Target sequence, a bacterial PIN domain-containing protein: MALKLLVDTNIIIYHANGDQTLSNYLDKNHIHVSVFSEMELLSYSKITVQEEILLKEYLNAVTIIGFTDQLKNRAIELRRKFNLKLLDAIIAATSLEYGYTFFTADEDFRKIDNFDFVLYKR

Starting binder sequence, a nanobody (VHH): QVQLQESGGGLVQAGGSLRLSCKASGISLRYYSITWYRQAPGKERELVALIGARGIIYTVDSVKGRFTISRDNVQNTVYLEMNNLKPEDTAVYYCNALNMAEGLSYWGQGTQVTVSS

This is the structural model for those sequences.
């Protein structure tokens, strides 16, 4: 049975670059990415043509999750309660609202009480 | 010391074929995305074909169907098979190895491809 996963920008970079440990966890599962993570990756001002090609091909193979009023309201609540950066609140809200298993390299998500996520350290 | 060495260039008649190789030492290409670029006299260097570390393949429209990029991680080599060559394919061909996670990029010295009418 495949899990429904949510991955952040660093996990995308590592996975697209061929990280074998991530491939073992991620390749058999349905990968979701917030539209805000997509925007963050592709809007980097110094992105090269080859990086953009690699990232766009990766993003073509995943499910992009849009923004809704429901996510907005949850993100507001989470940001207030745990003093989160806006993007982090949106990502956490996405994981919680859809029941995605969240993979990240960012320890800051530990600030959220009762939020189960997978912390990946290379 | 990291080195990328291109080989397989040369002079060929239009319609002919060549196979370029990019062999690496000092790094394992399995952790790198490899891109072939070319530069004709008086022109900017342009991307031709790319193979990602996970096997994603991209080829520019002008050579699609004629050029095939492939990878052999055991031989630590990436190939560009060029078929139905045209005079406009004349250029120096370079390989580039990129590791996005580490921010590392390496270039070869180039190999000349000349396609005569």
């Amino acid at each position: 049975m495949a899990l429904k996963l949510l991955v952040d920008t660093n996990i995308i970079i590592y996975h697209a670059n061929g990280d074998q440990t991530l491939s073992n966890y991620l390749d058999k599962n349905h990968i979701h990415v917030s539209v805000f993570s997509e925007m963050e990756l592709l809007s980097y001002s110094k992105i090269t043509v080859q990086e953009e090609i690699l990232l766009k091909e990766y993003l073509n193979a995943v499910t992009i999750i849009g923004f809704t009023d429901q996510l907005k309201n949850r993100a507001i609540e989470l940001r207030r309660k745990f003093n989160l950066k806006l993007l982090d609140a949106i990502i956490a809200a996405t994981s919680l609202e859809y029941g995605y298993t969240f993979f990240t390299a960012d320890e800051d998500f530990r600030k959220i009480d009762n939020f189960d996520f997978v912390l990946y350290k290379r | 010391q990291v080195q990328l060495q291109e080989s397989g260039g040369g002079l060929v008649q239009a319609g002919g074929s060549l196979r370029l190789s990019c062999k690496a030492s000092g790094i394992s290409l399995r952790y790198y995305s490899i891109t072939w670029y070319r530069q004709a006299p008086g022109k900017e260097r342009e991307l031709v074909a790319l193979i990602g570390a996970r096997g994603i393949i991209y080829t520019v429209d002008s050579v699609k169907g004629r050029f095939t990029i492939s990878r052999d991680n055991v031989q630590n080599t990436v190939y560009l098979e060029m078929n139905n060559l045209k005079p406009e394919d004349t250029a120096v061909y370079y390989c580039n190895a990129l590791n996005m996670a580490e921010g590392l990029s390496y270039w070869g010295q180039g190999t000349q491809v000349t396609v005569s009418s």

Residues are numbered sequentially along each chain, without an antibody numbering scheme. All structures and binding effects described here are computed, and however plausible they look, none has been measured.

The site on the target is mostly helical and has two neighboring parts. One is a helix face where the greasy side chains of I53, L54 and L55 lie among the polar Q50, E51 and E57. The other is a helix end running from I13 through N17 to G18. Target S23, D27, Y44, K46 and R122 lie around these two patches.

In the starting design, the binder's S33, L47, L50, I56, Y58 and L98 rest against the helix face, while its Y37 and N96 hydrogen-bond to target Q50. In CDR3, N99 and the backbone of M100 hydrogen-bond to target N17. Salt bridges join binder R54 to target D27 and binder E102 to target R122. Each mutant is built from, and compared with, the working design, meaning the best one so far, which at first is the starting design.

## Mutant 1: M100L

With M100L in CDR3, predicted binding is essentially unchanged. The long, flexible methionine lies against target E51, L54 and L55. The shorter, branched leucine gives up L54 and L55, stays against E51 and adds packing on N17, while the backbone hydrogen bond to N17 survives.

Elsewhere, binder T35 gains a hydrogen bond to target Q50, but binder R54 leaves G18 and the E102 salt bridge to R122 is lost. The gains and losses appear to cancel, and the working design keeps M100.

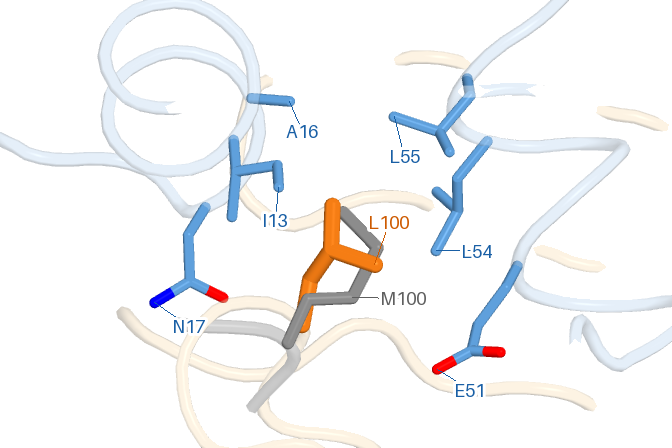
M100L beside target I13, A16, N17, E51, L54 and L55, with the old side chain in gray, the new one in orange and the target's residues in blue. Here and below, any dashes link polar atoms that lie close in one sampled model; only those that persist from model to model count as bonds in the text.

## Mutant 2: S33W+T35N+N96T

Predicted binding is much weaker for S33W+T35N+N96T. Before these replacements, S33 in CDR1 sits against target L54, T35 grazes target Q50, and N96 in CDR3 hydrogen-bonds to that same glutamine. The mutant cannot be placed reliably on the target, so its new contacts are unknown.

Tryptophan may be too large for the space serine occupies, and the other two replacements may disturb the polar surroundings of Q50. Their effects cannot be separated, and none is kept.

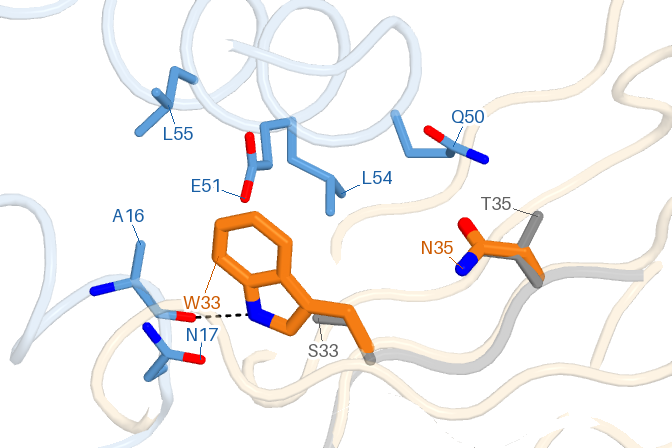
S33W and T35N, shown with target A16, N17, Q50, E51, L54 and L55.

## Mutant 3: T35I+L50D+M100L

The combination T35I+L50D+M100L is computed to be strongly unfavorable, and it yields no trustworthy model of the complex. In the working design, the CDR2 residue L50 covers target Q50 and L54. Aspartate would put a charge against that partly greasy surface, where shedding water is costly. Isoleucine at 35 also removes a hydroxyl near Q50.

Since M100L is tolerated alone, suspicion falls on these two replacements, singly or together. The working design stays as it is.

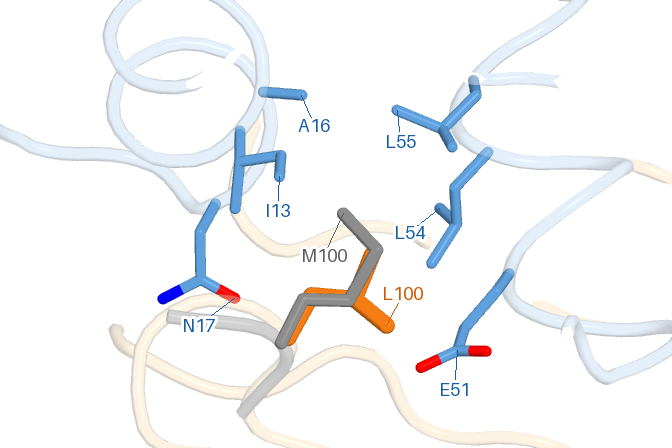
M100L, with the mutant laid onto the earlier design's pose, near target I13, A16, N17, E51, L54 and L55.

## Mutant 4: S33T+Y58I

S33T+Y58I, in CDR1 and CDR2, has a negative predicted effect. Threonine touches target L54 as serine does, and isoleucine keeps the tyrosine's contact with target I53 while also reaching E57. Binder T35 and Y37 make new contacts with Q50, and M100 meets I13. However, binder L50 comes off L54 and binder A53 comes off N17.

Swapping in two side chains that branch close to the backbone may shift how the binder sits, though the contacts do not single out either replacement. Both are dropped.

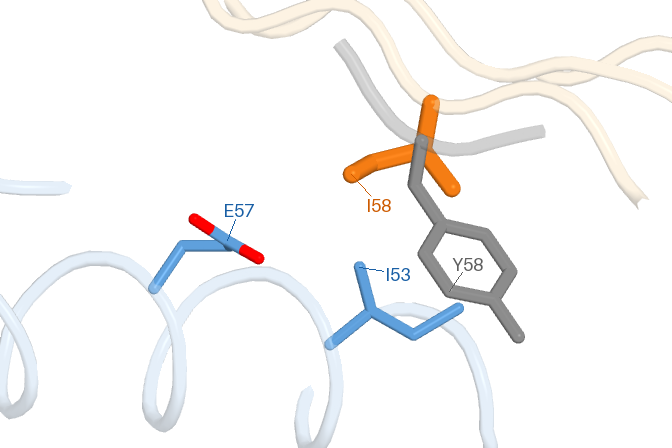
Y58I next to target I53 and E57.

## Mutant 5: L50Y+G52S

For L50Y+G52S, both in CDR2, predicted binding is sharply reduced. Binder L50 originally rests on target Q50 and L54, and G52 only brushes L54. No dependable bound arrangement emerges for the mutant.

Both replacements add bulk where the binder already meets the helix, so crowding is a reasonable guess. Glycine may also allow a backbone shape that serine disfavors. The working design retains L50 and G52.

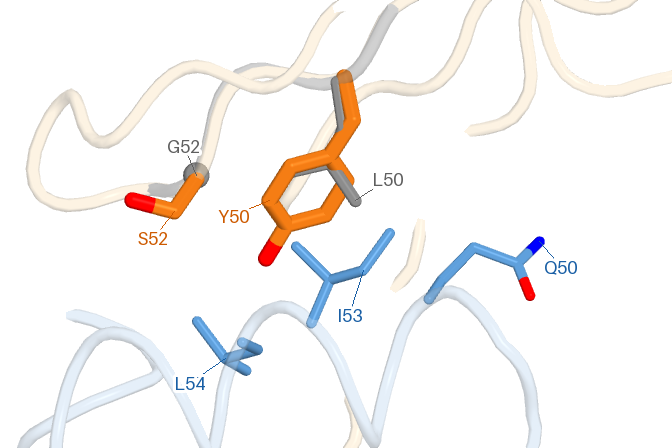
L50Y and G52S, shown with target Q50, I53 and L54.

## Mutant 6: I56F

I56F makes predicted binding stronger. In this CDR2 position, isoleucine touches only target E57, whereas phenylalanine lies across both E57 and I53. A broad, flat ring probably suits this part of the helix, since even a glutamate offers a nonpolar stem to lean on.

Binder A53 loses its packing on target N17, but the balance still favors the mutant. I56F enters the working design.

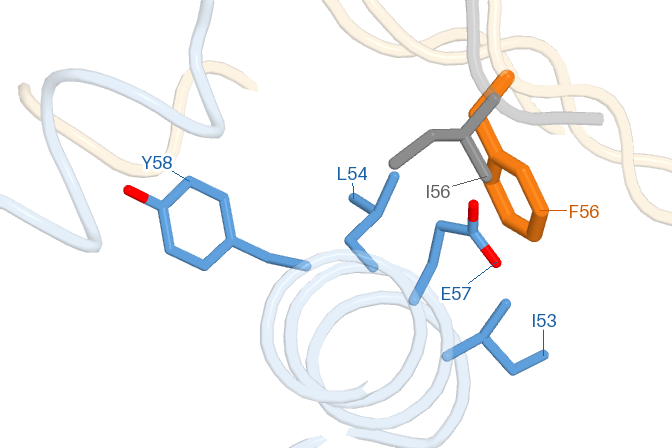
I56F with target I53, L54, E57 and Y58.

## Mutant 7: S33D

S33D leaves predicted binding about where it was. Aspartate touches target L54 just as serine does, and it finds no new polar partner. A charge beside a leucine might seem costly, but this small CDR1 side chain may remain partly exposed to water. The working design keeps S33 at this step.

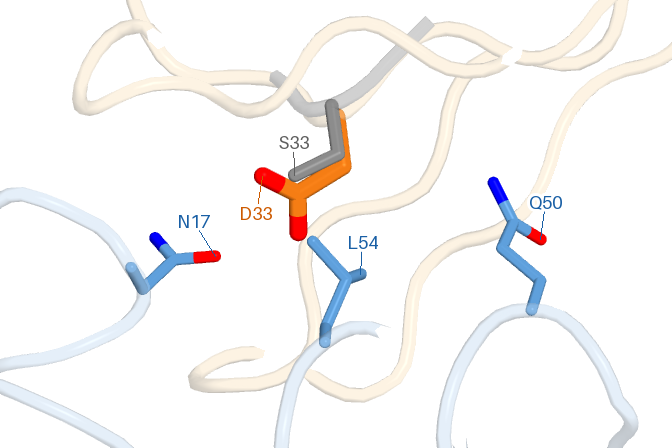
S33D near target N17, Q50 and L54.

## Mutant 8: L98N

Predicted binding is weaker with L98N. Both side chains at this CDR3 position lie against target Q50, but the surroundings change. Binder S33 and L50 both lose target L54, and R54 loses G18, while binder A53 and N99 gain packing on N17.

Asparagine is close to leucine in size, yet it brings a polar amide and makes no hydrogen bond to the target in return. A nonpolar residue here probably helps seat the binder on the helix face. The replacement is not adopted.

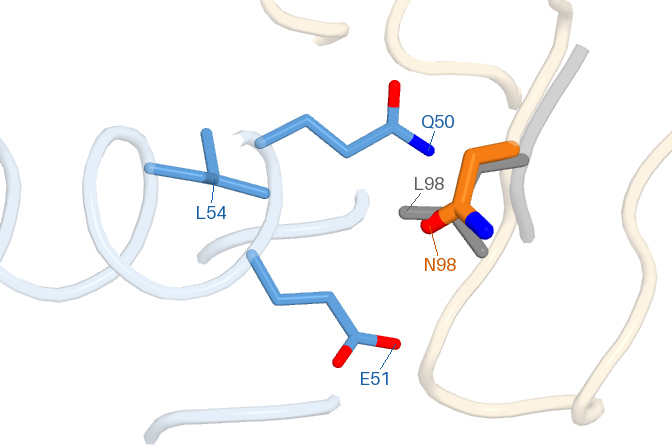
L98N beside target Q50, E51 and L54.

## Mutant 9: S33D+A53V

With S33D+A53V, predicted binding is improved. D33 again keeps the contact with target L54. In CDR2, the alanine at 53 hardly reaches target N17, and valine's extra methyl groups bring it into proper contact.

S33D alone is neutral on this same working design, so A53V is the likely source of the gain, although it may benefit from the pairing. Valine seems to fill a small gap beside N17 without bringing polar groups that need partners. Both replacements are carried forward.

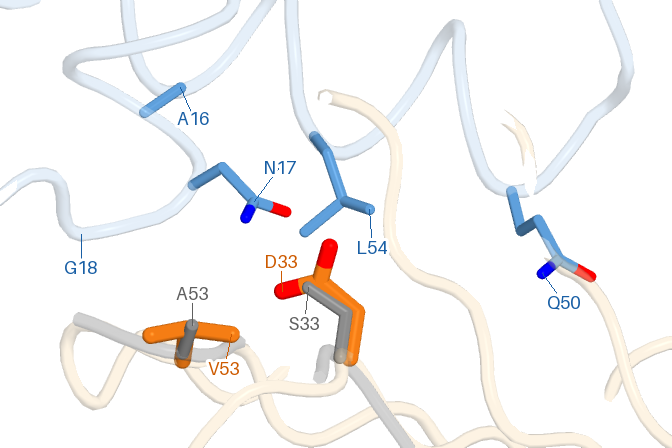
S33D and A53V, shown with target A16, N17, G18, Q50 and L54.

## Mutant 10: L98F+M100L+E102D

The CDR3 mutant L98F+M100L+E102D has no clear predicted effect. Phenylalanine at 98 extends the leucine's contact with target Q50 to E51 and L54. L100 withdraws from E51, L54 and L55 and settles on N17, keeping its backbone hydrogen bond. The ring thus takes over some of the surface the methionine vacates.

The shorter D102 loses the salt bridge to target R122, and binder Y37 and L50 both lose their hold on Q50. These costs may offset the ring's wider coverage. The working design is unchanged.

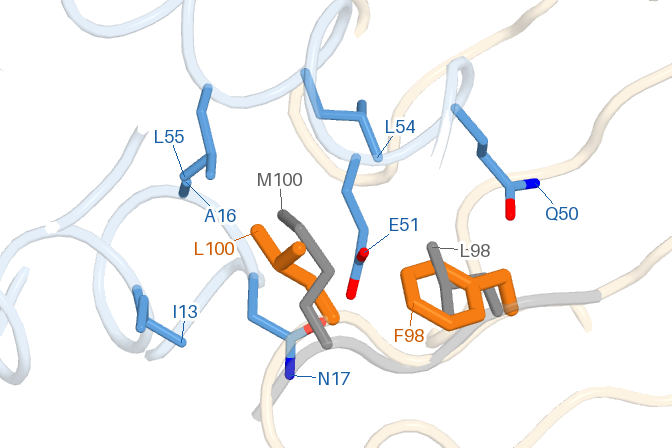
M100L and L98F with target I13, A16, N17, Q50, E51, L54 and L55.

## Mutant 11: N99D

N99D is computed to be unfavorable. The CDR3 side chain hydrogen-bonds to target N17 both before and after, so the contacts do not explain the loss. Aspartate is charged and can only accept hydrogen bonds, whereas asparagine is neutral and can also donate them. The same contact may therefore cost more to form once water is displaced. N99 stays.

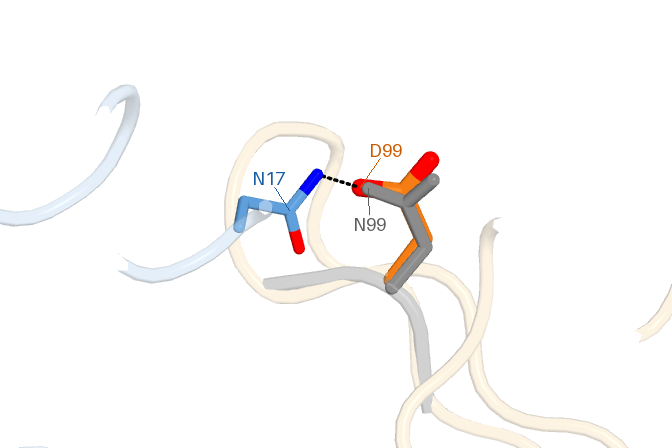
N99D next to target N17.

## Mutant 12: G103R

Predicted binding is effectively unchanged by G103R. Glycine at this CDR3 position makes no lasting contact with the target, while arginine reaches out to lie against target Y44 and form a salt bridge with E51.

The chemistry is complementary, but an exposed salt bridge competes with water, and fixing a long side chain in place has a price. That may be why the new contacts bring no clear gain. G103 remains in the working design.

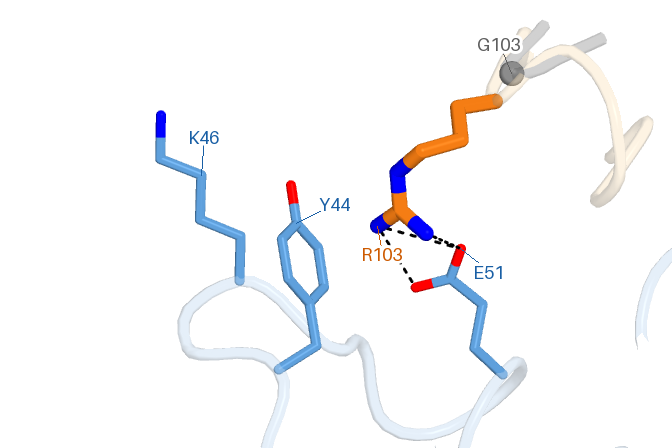
G103R with target Y44, K46 and E51.

## Mutant 13: Y31H

Y31H, in CDR1, is neutral for predicted binding. Tyrosine and histidine each make only glancing contact with target N17. The position appears too peripheral for this exchange of rings to matter, and the tyrosine is retained.

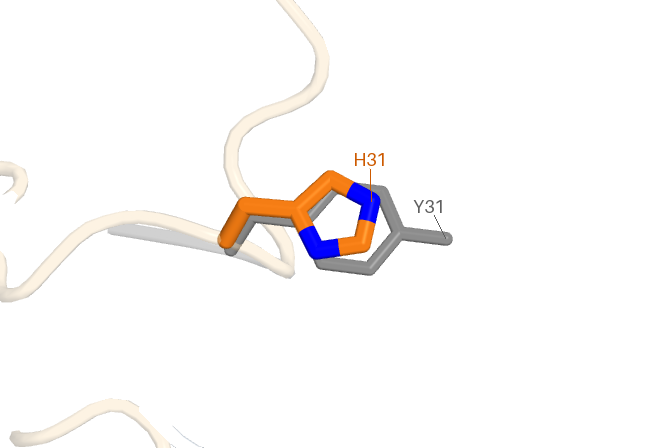
Y31H, with no target residue close enough to be drawn.

## Mutant 14: L98F+E102D+G103R

Under L98F+E102D+G103R, predicted binding stays about the same. F98 adds target E51 to the leucine's contact with Q50, and this time D102 preserves the salt bridge to R122. R103 lies on target Y44, pairs with E51 and hydrogen-bonds to the backbone of K46.

Binder M100 gains target I13 but loses E51, and F98 does not reach L54. The ring and the methionine may be competing for neighboring space, although the contacts alone do not explain why so many additions yield no benefit. None of the replacements is taken up.

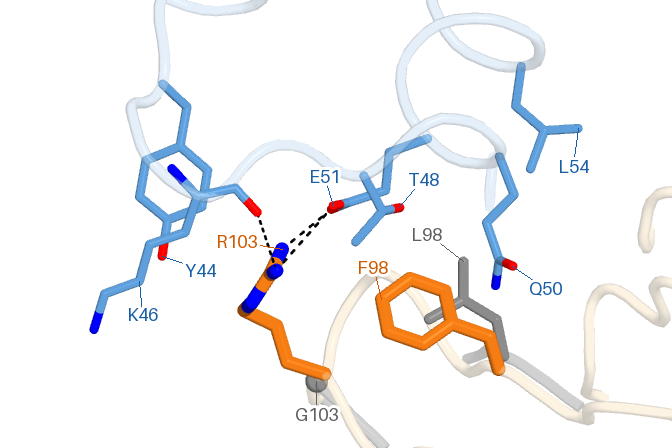
L98F and G103R, shown with target Y44, K46, T48, Q50, E51 and L54.

## Mutant 15: L98F+M100L+G103R

The predicted effect of L98F+M100L+G103R is positive. F98 spreads from target Q50 onto E51 and L54. L100 leaves the methionine's place on the helix face for A16 and N17, with its backbone hydrogen bond intact. R103 again engages Y44, E51 and the backbone of K46. Binder Y37 and L50 lose their contacts with Q50.

Mutant 10 has the same F98 and L100, but lacks the arginine and loses the R122 salt bridge, which E102 retains here. Mutant 14 has the arginine, but carries M100 and D102. Since M100L and G103R are also each neutral when tried alone, the gain appears to belong to the combination. All three replacements join the working design.

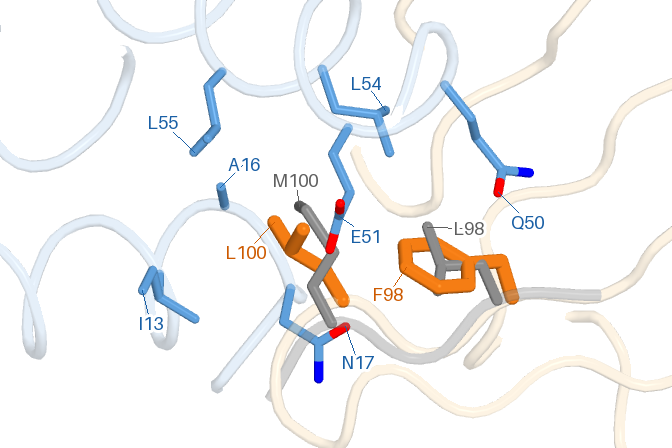
M100L and L98F near target I13, A16, N17, Q50, E51, L54 and L55.

## Mutant 16: N96L+F98D+L100P

Predicted binding is far weaker with N96L+F98D+L100P, and the model finds no credible placement for the binder. Each of these CDR3 replacements has a plausible cost. Leucine cannot reproduce the hydrogen bond from N96 to target Q50. Aspartate removes the ring covering Q50, E51 and L54 and puts a negative charge near E51. Proline restricts the loop and lacks a backbone NH, which could disrupt the hydrogen bond to target N17.

Which matters most is unresolved, and all are discarded.

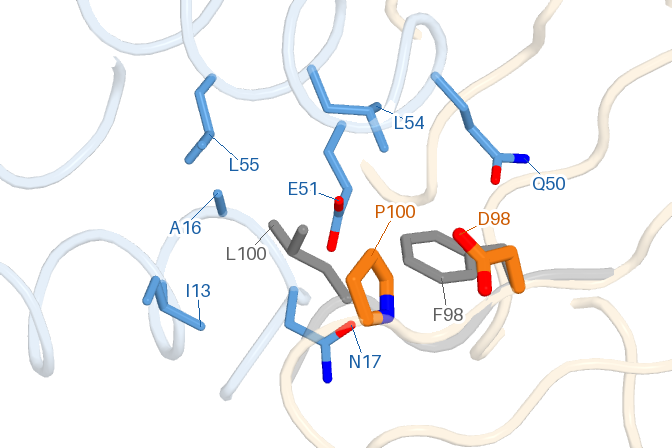
L100P and F98D, with the mutant laid onto the earlier design's pose, beside target I13, A16, N17, Q50, E51, L54 and L55.

## Mutant 17: F56H

F56H produces little change in predicted binding. Histidine stays against target E57 but loses the phenylalanine's contact with I53. That contact is evidently dispensable in this design, perhaps because a flat ring is what matters, or because a more polar ring sits comfortably by the glutamate. The working design keeps F56.

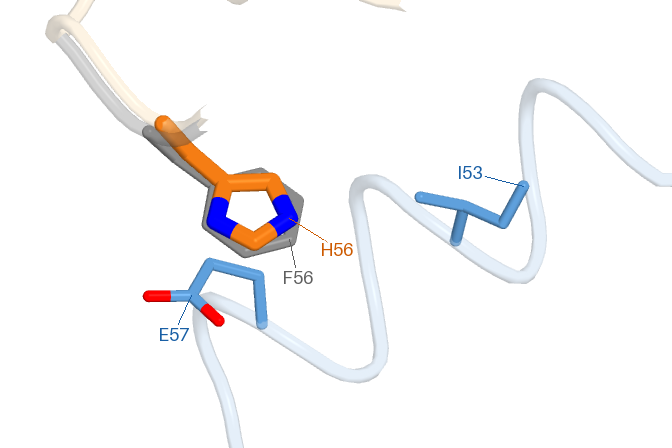
F56H next to target I53 and E57.

## Mutant 18: V53H

With V53H, predicted binding is reduced. Histidine keeps the valine's packing on target N17 and adds hydrogen bonds to the backbone of A16 and N17. The backbone of binder A101 also gains a hydrogen bond to N17. Meanwhile, the neighboring binder R54 loses its packing on target H15 and A16.

The larger ring may nudge R54 out of place, and its hydrogen bonds may do little more than replace those made with water. V53 is retained.

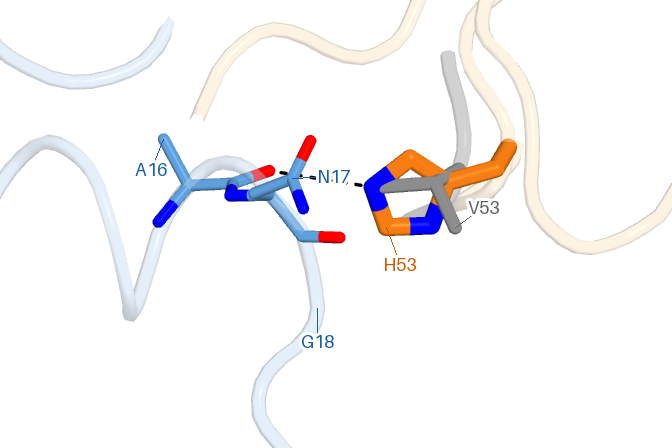
V53H with target A16, N17 and G18.

## The final design

The best design overall is mutant 15, which differs from the start by S33D+A53V+I56F+L98F+M100L+G103R. Its predicted binding is much stronger than that of the starting design, and its interface is modelled with confidence.

Final binder sequence: QVQLQESGGGLVQAGGSLRLSCKASGISLRYYDITWYRQAPGKERELVALIGVRGFIYTVDSVKGRFTISRDNVQNTVYLEMNNLKPEDTAVYYCNAFNLAERLSYWGQGTQVTVSS

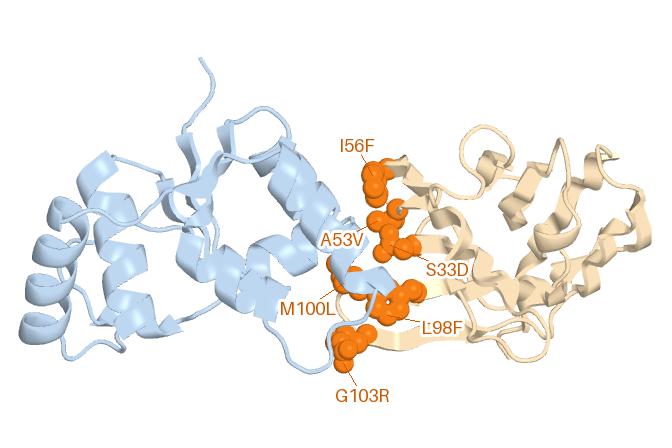
The whole final complex, with the target in pale blue, the binder in pale orange and the side chains that differ from the start as orange spheres.

## What this target wants

On the helix face formed by target Q50, E51, I53, L54 and E57, the predictions favor mostly nonpolar cover. Binder position 56 does well with a flat ring, either phenylalanine or histidine. Position 98 suits a hydrophobic side chain and fares worse with asparagine. Binder L47, L50 and Y58 complete the cover, T35 and N96 supply hydrogen bonds to target Q50, and position 33 accepts a small serine or aspartate.

Around target N17, the predictions favor a compact valine at binder position 53, a neutral amide at 99 and a backbone hydrogen bond from 100. Histidine at 53 and aspartate at 99 both weaken predicted binding despite making hydrogen bonds. Binder R54, never replaced, lies on target H15, A16 and G18 and pairs with D27.

At the edges, binder E102 pairs with target R122, and R103 reaches Y44, K46 and E51. The arginine's predicted benefit appears only alongside F98, L100 and E102, so these CDR3 residues are best treated as a set.

The largest predicted losses come from mutants that add bulk at binder positions 33, 50 or 52, put a negative charge at 50 or 98, remove the amide at 96, or place proline at 100. These replacements appear only in combinations, so each is a suspect without being an established cause. Taken together, the predictions favor leaving the snug center around target Q50 and L54 largely intact and extending the fit around it.